# Swapping side chains on a nanobody against an HTH crp-type domain

The target is an HTH crp-type domain-containing protein from Vibrionaceae.

Target sequence: MLKNEFRVAKLLLLVSRLNGMPNELNPILYTQDKLAHLSRCTRQTLSRSLQQLAKEGMIEIGYRRIDIINERKLNTFISEGLAR

Starting nanobody, numbered sequentially along the chain: EVQLLESGGGEVQPGGSLRLSCAASGSTFDLDVSSWYRQAPGKQREWVSTIILGEEPRYAESVKGRFTISRDNAKNTLYLQMSSLRAEDTAVYYCARLFLDESRGGDIDLYWGQGTLVTVKP

Predicted starting complex, target first:
């Protein structure tokens, strides 16, 4: 169950880096359907994972975009998931 | 085991063209996110282009209008068509692709090829 949140978090970080300069976090402009597909989960599961990451202050969910607002916290969250 | 194999690099005159390929072998699953990067000697790795299936390709401003990224789904191969090449395009070009590793609990990771050298001679 918690593995979906780690996978979604890692997807967001990787996609944000693949879309521009390596040292920048780019806005994530993909639909939740696309993100669910890329993370191999249902749209409902993706939405729940995104809401949790937003609640934790790691991302901000906007109209047709997602922004990473605390990269350090997101990286720590991903690292803790990998250690499990 | 997934491996990315880049090819198509070489020496070319200014104004020339090359087509780079990045084939995935051993893949049981491939994500729809693929990119090209390049690194010139003594410089940081630089983003070139990204394609996500179902979305318009994106390009770095320095290559827009000269480079075209594409994908052949049947061959699971990523391409970079380069035209109007300039001396400043000389670099090692790397493909990067997202891969979901089902054998490791569905972990998502970024896979890099070993690179292919493009030299645009003066």
């Amino acid at each position: 169950m918690l593995k979906n949140e780690f996978r979604v978090a890692k997807l967001l970080l990787l996609v944000s880096r693949l879309n521009g300069m390596p040292n920048e976090l780019n806005p994530i402009l993909y639909t939740q359907d696309k993100l669910a597909h890329l993370s191999r989960c249902t749209r409902q599961t993706l939405s729940r994972s995104l809401q949790q990451l937003a609640k934790e202050g790691m991302i901000e969910i906007g109209y047709r975009r997602i922004d990473i607002i605390n990269e350090r916290k997101l990286n720590t969250f991903i690292s803790e998931g990998l250690a499990r | 085991e997934v491996q990315l194999l880049e090819s198509g690099g070489g020496e070319v005159q200014p104004g020339g063209s090359l087509r780079l390929s990045c084939a995935a072998s051993g893949s049981t699953f491939d994500l729809d996110v693929s990119s090209w990067y390049r690194q010139a000697p003594g410089k940081q790795r630089e983003w070139v282009s990204t394609i996500i299936l179902g979305e318009e390709p994106r390009y770095a401003e320095s290559v827009k209008g000269r480079f075209t990224i594409s994908r052949d789904n049947a061959k699971n191969t990523l391409y970079l068509q380069m035209s109007s090449l300039r001396a400043e395009d000389t670099a090692v070009y790397y493909c990067a692709r997202l891969f979901l590793d089902e054998s490791r609990g569905g972990d998502i990771d970024l896979y890099w090829g070993q690179g292919t050298l493009v030299t645009v001679k003066p």

Every structure and every change in binding described here is a computational prediction, unconfirmed by measurement.

## Mutant 1

Q: The binder's Ser35 hydrogen-bonds to the backbone of target Leu18, which Ala96 only grazes. Its Glu55 rests on target Tyr30, and its Leu98 on target Leu14 and Leu18. What do S35L, E55L, A96M and L98W do?

A: They are predicted to impair binding severely, so the starting design stays. No reliable pose emerges, but three larger side chains near target Leu18 may overcrowd it.

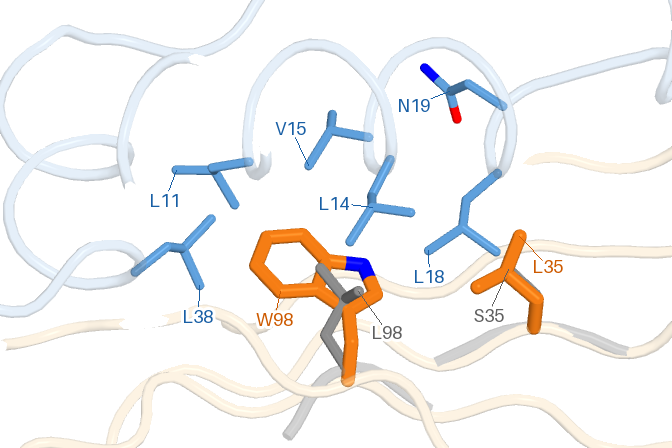
L98W and S35L, laid onto the earlier pose, with old side chains gray, new ones orange and target residues, including Leu14 and Leu18, blue. Each close-up shows one of several predicted models, with close polar atoms joined by dashes; a bond that most other predictions lack is treated as absent in the text.

## Mutant 2

Q: The binder's Arg58 hydrogen-bonds to target Asn19, and its Leu100 lies against target Arg40. What follows from R58K and L100Y?

A: Predicted binding is about the same, and neither swap is kept. Tyr100 reaches target Arg7 as well as Arg40, while binder positions 58 and 35 lose their hydrogen bonds. The gain and losses may cancel.

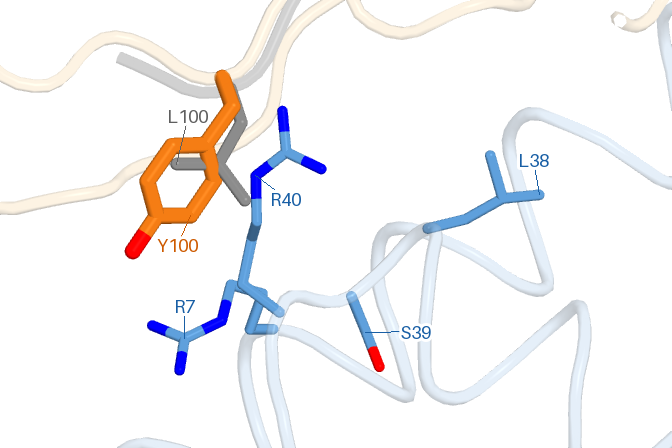
L100Y beside target Arg7, Leu38 and Arg40.

## Mutant 3

Q: The binder's Glu55 touches target Tyr30, its Leu98 meets target Leu14 and Leu18, and its Glu102 has no steady partner. Its Ile108 contacts target Arg7 and Ser39, with a backbone hydrogen bond to Lys10. How do E55I, L98I, E102D and I108L fare?

A: Modelled binding hardly moves, and the swaps are dropped. Ile55 still meets target Tyr30, Ile98 adds target Val15, and Leu108 shifts onto target Lys10 and Leu11. These mostly conservative changes seem to offer equivalent packing.

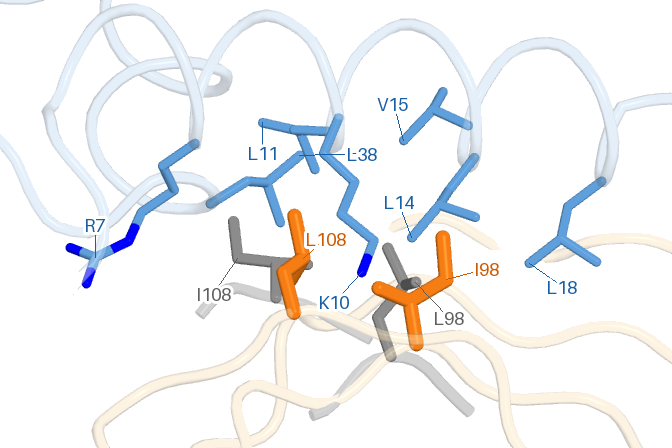
I108L and L98I near target Lys10, Leu11, Leu14 and Val15.

## Mutant 4

Q: The binder's Ile52 sits against target Tyr30 and Lys34, and its Ile108 against target Arg7 and Ser39. What happens with I52V and I108L?

A: The prediction is essentially unchanged, so the starting design stands. The shorter Val52 keeps only target Tyr30, and Leu108 again meets target Lys10 and Leu11. The lost Lys34 contact appears dispensable here.

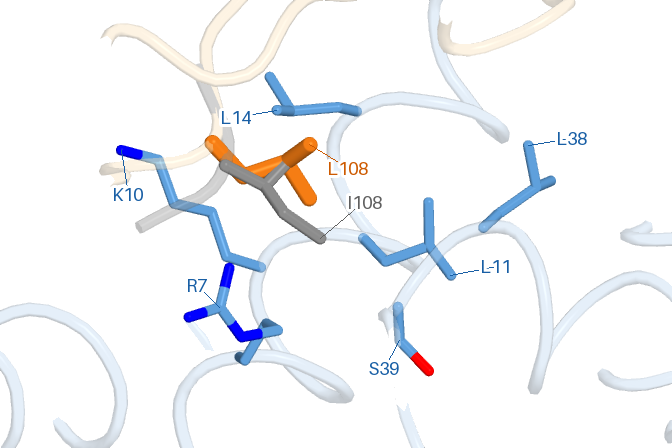
I108L among target Arg7, Lys10 and Leu11.

## Mutant 5

Q: The binder's Phe29 and Leu100 both lean on target Arg40. What is the effect of F29I and L100K?

A: Computed binding stays level, and neither is kept. Ile29 only brushes target Arg40, and Lys100 puts a like charge near it. A new hydrogen bond from binder Tyr37 to the backbone of target Gly20 may compensate.

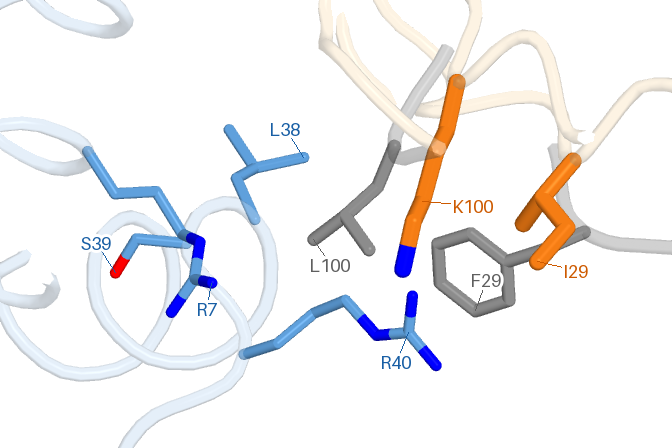
L100K and F29I around target Arg40.

## Mutant 6

Q: The binder's Thr50 hydrogen-bonds to the backbone of target Leu18, while its Gly105 scarcely reaches target Arg7. What do T50Q and G105D change?

A: They leave predicted binding much as it was and are set aside. Gln50 adds a hydrogen bond to target Asn19, and Asp105 gains a salt bridge to target Lys3 and a backbone hydrogen bond to Arg7. The cost of taking polar groups out of water may offset these bonds.

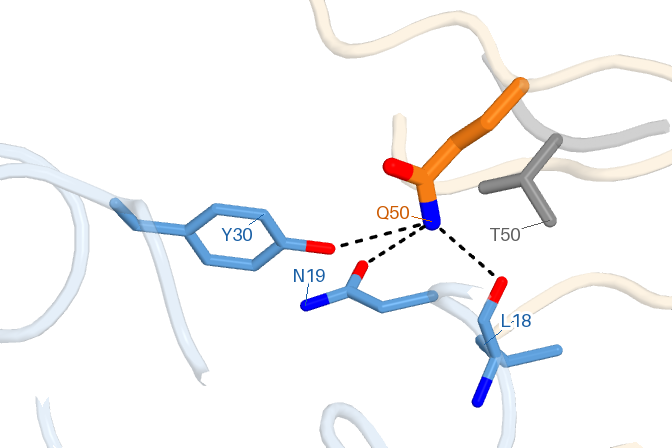
T50Q with target Leu18, Asn19 and Tyr30.

## Mutant 7

Q: The binder's Glu55 contacts target Tyr30, and its Leu100 contacts target Arg40. Where do E55Q and L100P lead?

A: No clear change in binding is predicted, and neither carries forward. Gln55 hydrogen-bonds to the backbone of target Leu29, while Pro100 has no lasting contact. The binder's Val33 and Trp47 find new partners, so a shifted pose may absorb the loss.

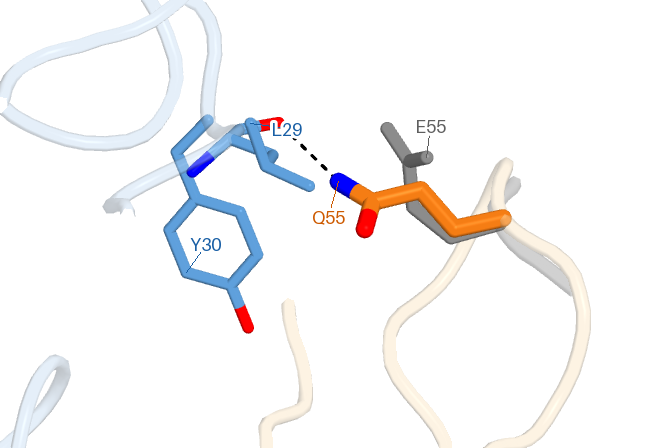
E55Q near target Leu29 and Tyr30, with the old binder laid onto the new pose.

## Mutant 8

Q: The binder's Asp107 and Asp109 form salt bridges with target Lys10, which also bonds to the backbone of Ile108 between them. Its Arg58 bonds to target Asn19. What about R58N, D107I, I108V and D109E?

A: Expected binding is similar, so the starting design remains. Ile107 trades its salt bridge for target Leu2 and Leu82, Val108 touches target Leu14, Glu109 keeps its bridge, and Asn58 loses the hydrogen bond. Hydrophobic gains may balance polar losses.

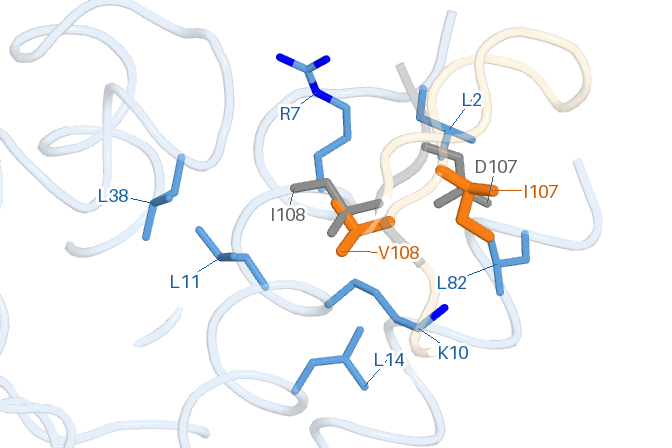
I108V and D107I with target Leu2, Lys10, Leu14 and Leu82.

## Mutant 9

Q: The binder's Leu31 and Ala96 graze target Leu38 and Leu18, respectively. Its Ser35 bonds to the backbone of target Leu18, and its Glu55 touches target Tyr30. How do L31F, S35F, E55L and A96W fare?

A: This set is predicted to impair binding and is discarded. With no trustworthy pose, contacts cannot explain it. Mutant 1 also combines E55L with a bulkier residue 96, which casts suspicion on both without isolating either.

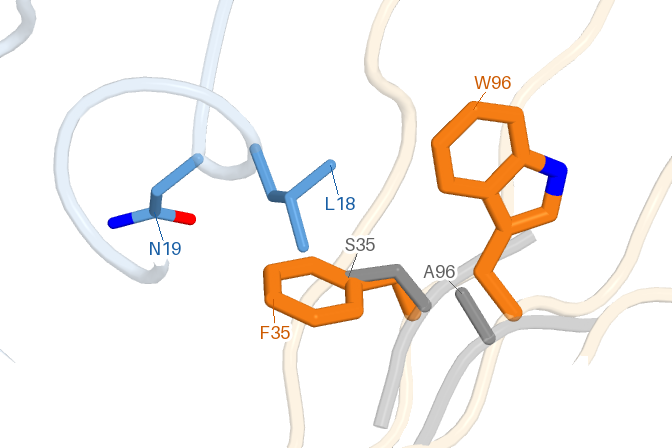
S35F and A96W near target Leu18 and Asn19.

## Mutant 10

Q: The backbone of binder Leu53 hydrogen-bonds to target Lys34, and binder Leu100 rests on target Arg40. What comes of L53I and L100D?

A: Predicted binding holds steady, and neither is adopted. Ile53 keeps the backbone bond, and Asp100 forms salt bridges with target Arg7 and Arg40. Charge pairing here seems worth about as much as the packing it replaces.

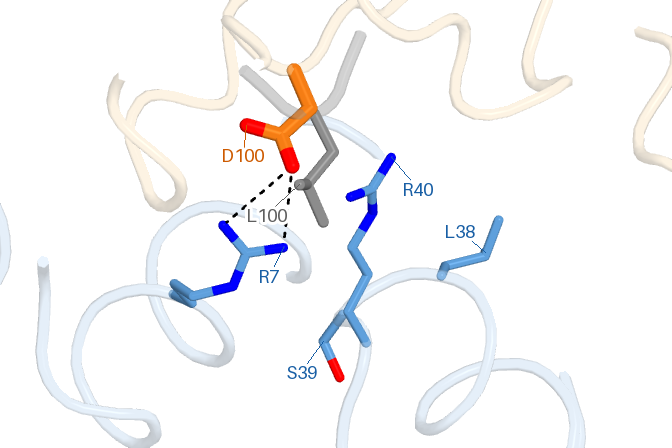
L100D beside target Arg7 and Arg40.

## Mutant 11

Q: The binder's Ile52 touches target Tyr30 and Lys34, and its Arg58 bonds to target Asn19. Its Leu100 meets target Arg40, and its Asp107 pairs with target Lys10. What do I52V, R58K, L100Y and D107M do together?

A: They are predicted to improve binding, and this becomes the best design so far. Met107 lies against target Leu2 and Leu82, Tyr100 spans target Arg7 and Arg40, and Val52 keeps target Tyr30. Hydrogen bonds from binder positions 35, 58 and 108 disappear.

Only D107M is new, and flexible methionine may suit the two leucines. Yet isoleucine reaches both in mutant 8 without a gain, so the combination may matter.

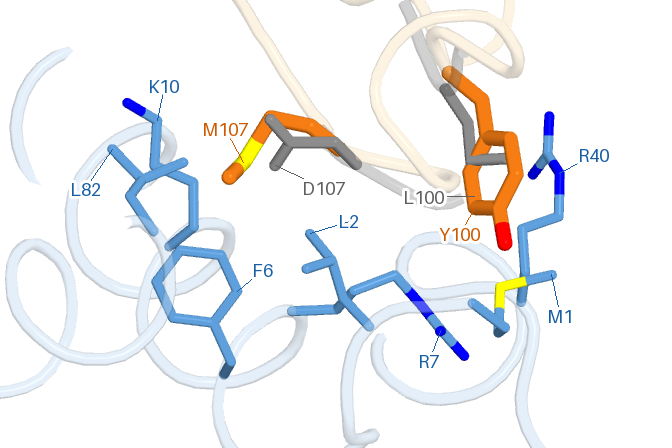
L100Y and D107M with target Leu2, Arg7, Arg40 and Leu82.

## Mutant 12

Q: The binder's Ser35 now only skims target Leu18, and its Glu102 has no stable contact. What follows from S35F and E102D?

A: Binding is predicted to improve, and both swaps are kept. Phe35 covers target Leu18 and Asn19, while Asp102 still lacks a steady partner. The binder's Thr50, Tyr100 and Gly105 gain hydrogen bonds, and its Asp32 and Tyr37 each lose one. The ring plausibly fills space that serine leaves empty, which suggests that the trouble in mutant 9 involves its other swaps.

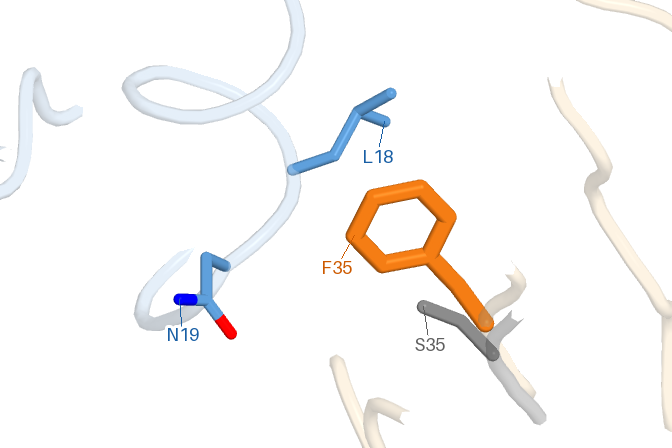
S35F against target Leu18 and Asn19.

## Mutant 13

Q: The binder's Tyr100 hydrogen-bonds to the backbone of target Leu38 and rests on Arg40. Its Ile108 touches target Arg7 and Leu11 and again bonds to Lys10. What happens with Y100W and I108F?

A: The pair is predicted to impair binding sharply and is rejected. Phe108 touches more of the target, adding Leu14, but Trp100 loses the hydrogen bond and binder Met107 leaves target Phe6 and Lys10. The larger rings may displace well-seated neighbours.

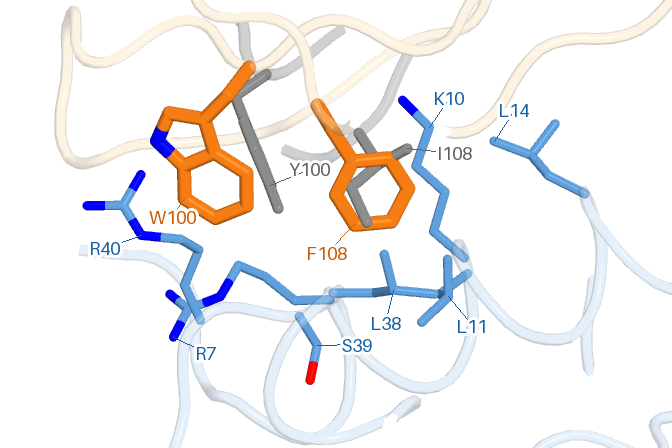
I108F and Y100W among target Arg7, Leu11, Leu14 and Arg40.

## Mutant 14

Q: With binder Tyr100 still on target Leu38 and Arg40, and binder Ile108 on target Arg7 and Leu11, how do Y100Q and I108W compare?

A: They are predicted to impair binding, so mutant 12 stays. Gln100 preserves the bond to target Leu38 and adds one to Arg7. Trp108 reaches target Leu38, but binder Asp109 loses its salt bridge. Together with mutant 13, this hints that position 108 has too little room for a ring.

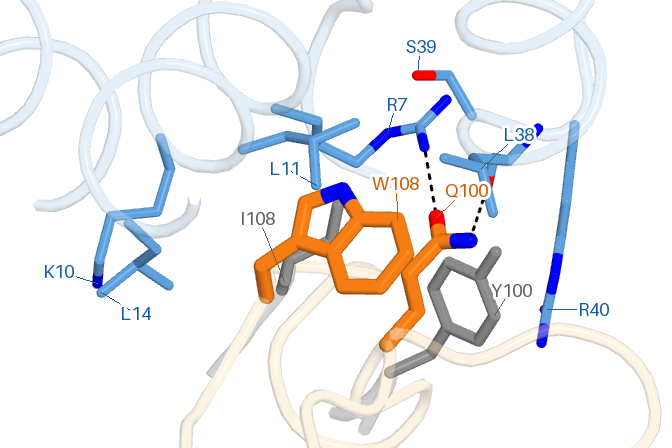
I108W and Y100Q with target Arg7, Lys10, Leu38 and Arg40.

## Mutant 15

Q: The binder's Lys58 lightly touches target Asn19 and Leu29, while its Tyr100 engages target Leu38 and Arg40. What if K58R and Y100L restore the starting residues?

A: The reversal is predicted to impair binding greatly and is not kept. Leu100 still meets target Arg40, but its side chain cannot hydrogen-bond, and Arg58 fails to regain its bond to target Asn19. The binder's Phe35 and Thr50 also lose packing there. Losing tyrosine's hydroxyl probably contributes, though neither swap is tested alone.

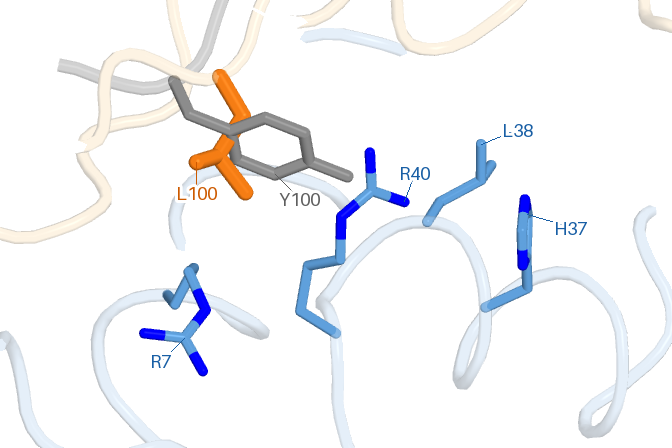
Y100L beside target Leu38 and Arg40.

## Mutant 16

Q: The binder's Asp109 pairs with target Lys10, and its Leu110 sits on target Leu14 and Leu18. What do D109E and L110I bring?

A: These swaps are predicted to improve binding, and both join the best design so far. Their partners are unchanged, so the contacts do not explain the gain. A longer acid and a differently branched side chain may simply fit more comfortably.

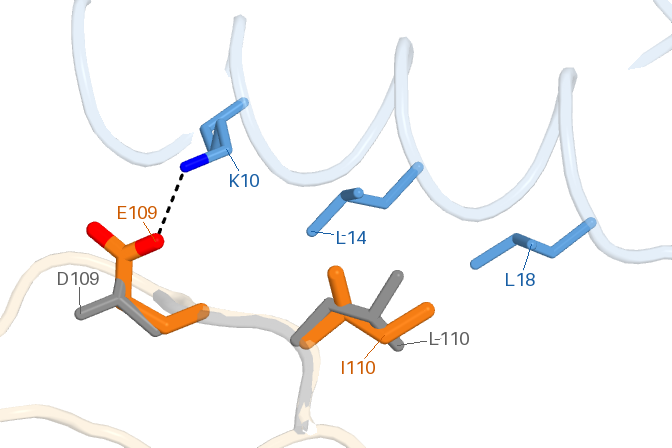
L110I and D109E facing target Lys10, Leu14 and Leu18.

## Mutant 17

Q: The binder's Leu31 grazes target Leu11 and Leu38, and its Gly54 grazes target Lys34. Its Tyr100 and Gly105 hydrogen-bond to target Leu38 and Arg7, respectively. How do L31I, G54N, Y100T and G105H fare?

A: Together they are predicted to impair binding, and all are dropped. Ile31 stays peripheral, and Asn54 has no steady partner. Thr100 and His105 lose those hydrogen bonds, as does binder Leu53 with target Lys34. A salt bridge that binder Asp102 has by now formed with target Arg40 also breaks. These polar losses are the likely cost.

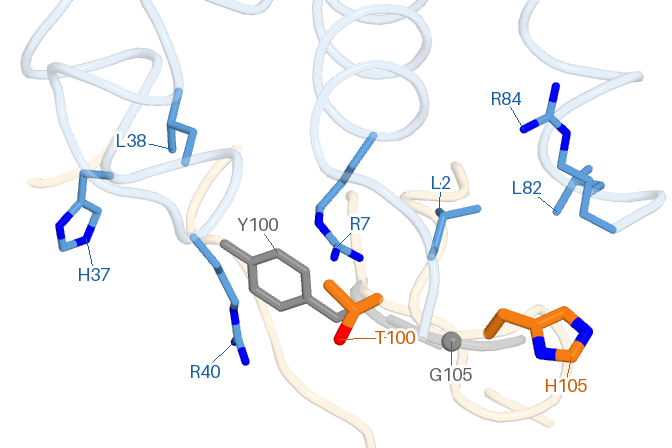
Y100T and G105H near target Leu2, Arg7, Leu38 and Arg40.

## Mutant 18

Q: The binder's Leu31 just reaches target Leu11 and Leu38, and its Gly105 backbone bonds to target Arg7. What results from L31I and G105Y?

A: Modelled binding is about level, so mutant 16 stays. Ile31 makes the same faint contacts, while Tyr105 exchanges the hydrogen bond for packing against target Leu2, apparently an even trade.

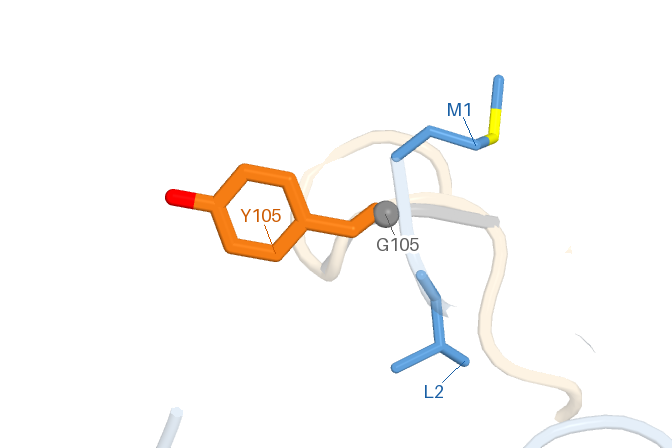
G105Y beside target Met1 and Leu2.

## Mutant 19

Q: The binder's Val52 rests on target Tyr30, and its Leu98 on target Leu14. What do V52I and L98I do?

A: They are predicted to impair binding strongly and are discarded. Both keep their partners, but binder Met107 leaves target Leu2, and binder Ile108 loses its backbone bond to target Lys10. Mutant 3 tolerates isoleucine at both positions, so the remodelled CDR3 loop may be more sensitive to small changes of shape.

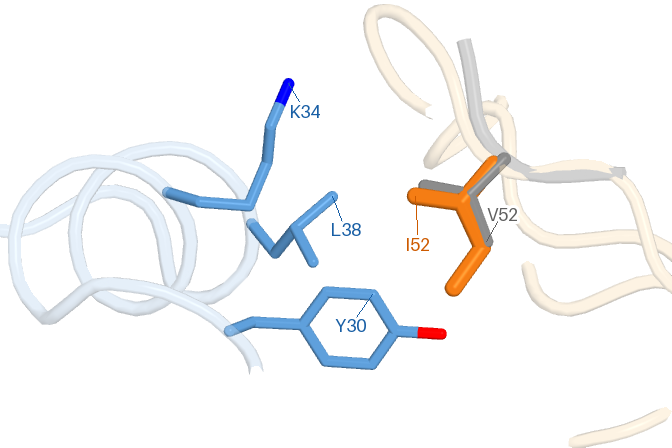
V52I with target Tyr30, Lys34 and Leu38.

## The final design

Mutant 16 is the best overall and is predicted to bind far better than the start. It carries S35F, I52V, R58K, L100Y, E102D, D107M, D109E and L110I.

Final sequence: EVQLLESGGGEVQPGGSLRLSCAASGSTFDLDVSFWYRQAPGKQREWVSTIVLGEEPKYAESVKGRFTISRDNAKNTLYLQMSSLRAEDTAVYYCARLFYDDSRGGMIEIYWGQGTLVTVKP

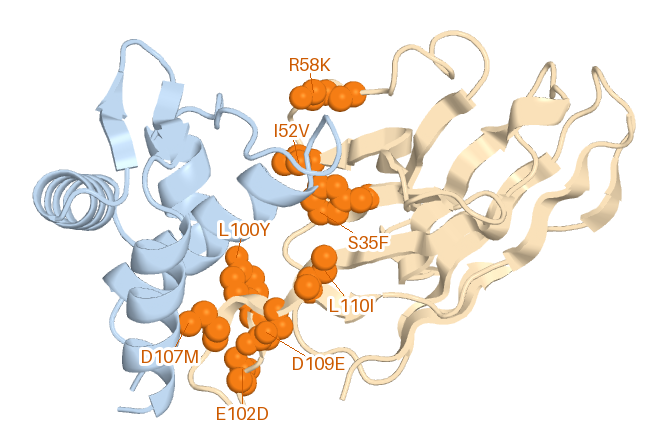
The final complex, with the target pale blue, the binder pale orange and side chains that differ from the start as orange spheres.

## What this target wants from a binder

The predictions favor hydrophobic cover for target Leu14 and Leu18, supplied by the binder's Phe35, Tyr37, Leu98, Ile110 and Trp112. Against target Tyr30, they favor a compact valine at binder position 52.

In the binder's CDR3, they favor tyrosine at 100, which can both lie against target Arg40 and hydrogen-bond to the backbone of target Leu38. Position 107 suits a flexible hydrophobic residue reaching target Leu2, Phe6 and Leu82. A medium aliphatic residue at 108 and an acid at 109 hold target Lys10 through a backbone hydrogen bond and a salt bridge.

The predictions disfavor combinations with aromatic rings at binder position 108, bulk at 96 alongside E55L, or isoleucine at both 52 and 98 in the final design. Every mutant that replaces Tyr100 once its hydrogen bond has formed also fares worse. Because the swaps come in groups, these preferences are inferences. Overall, the predictions favor side chains that fit without disturbing their neighbours over those that merely add contacts.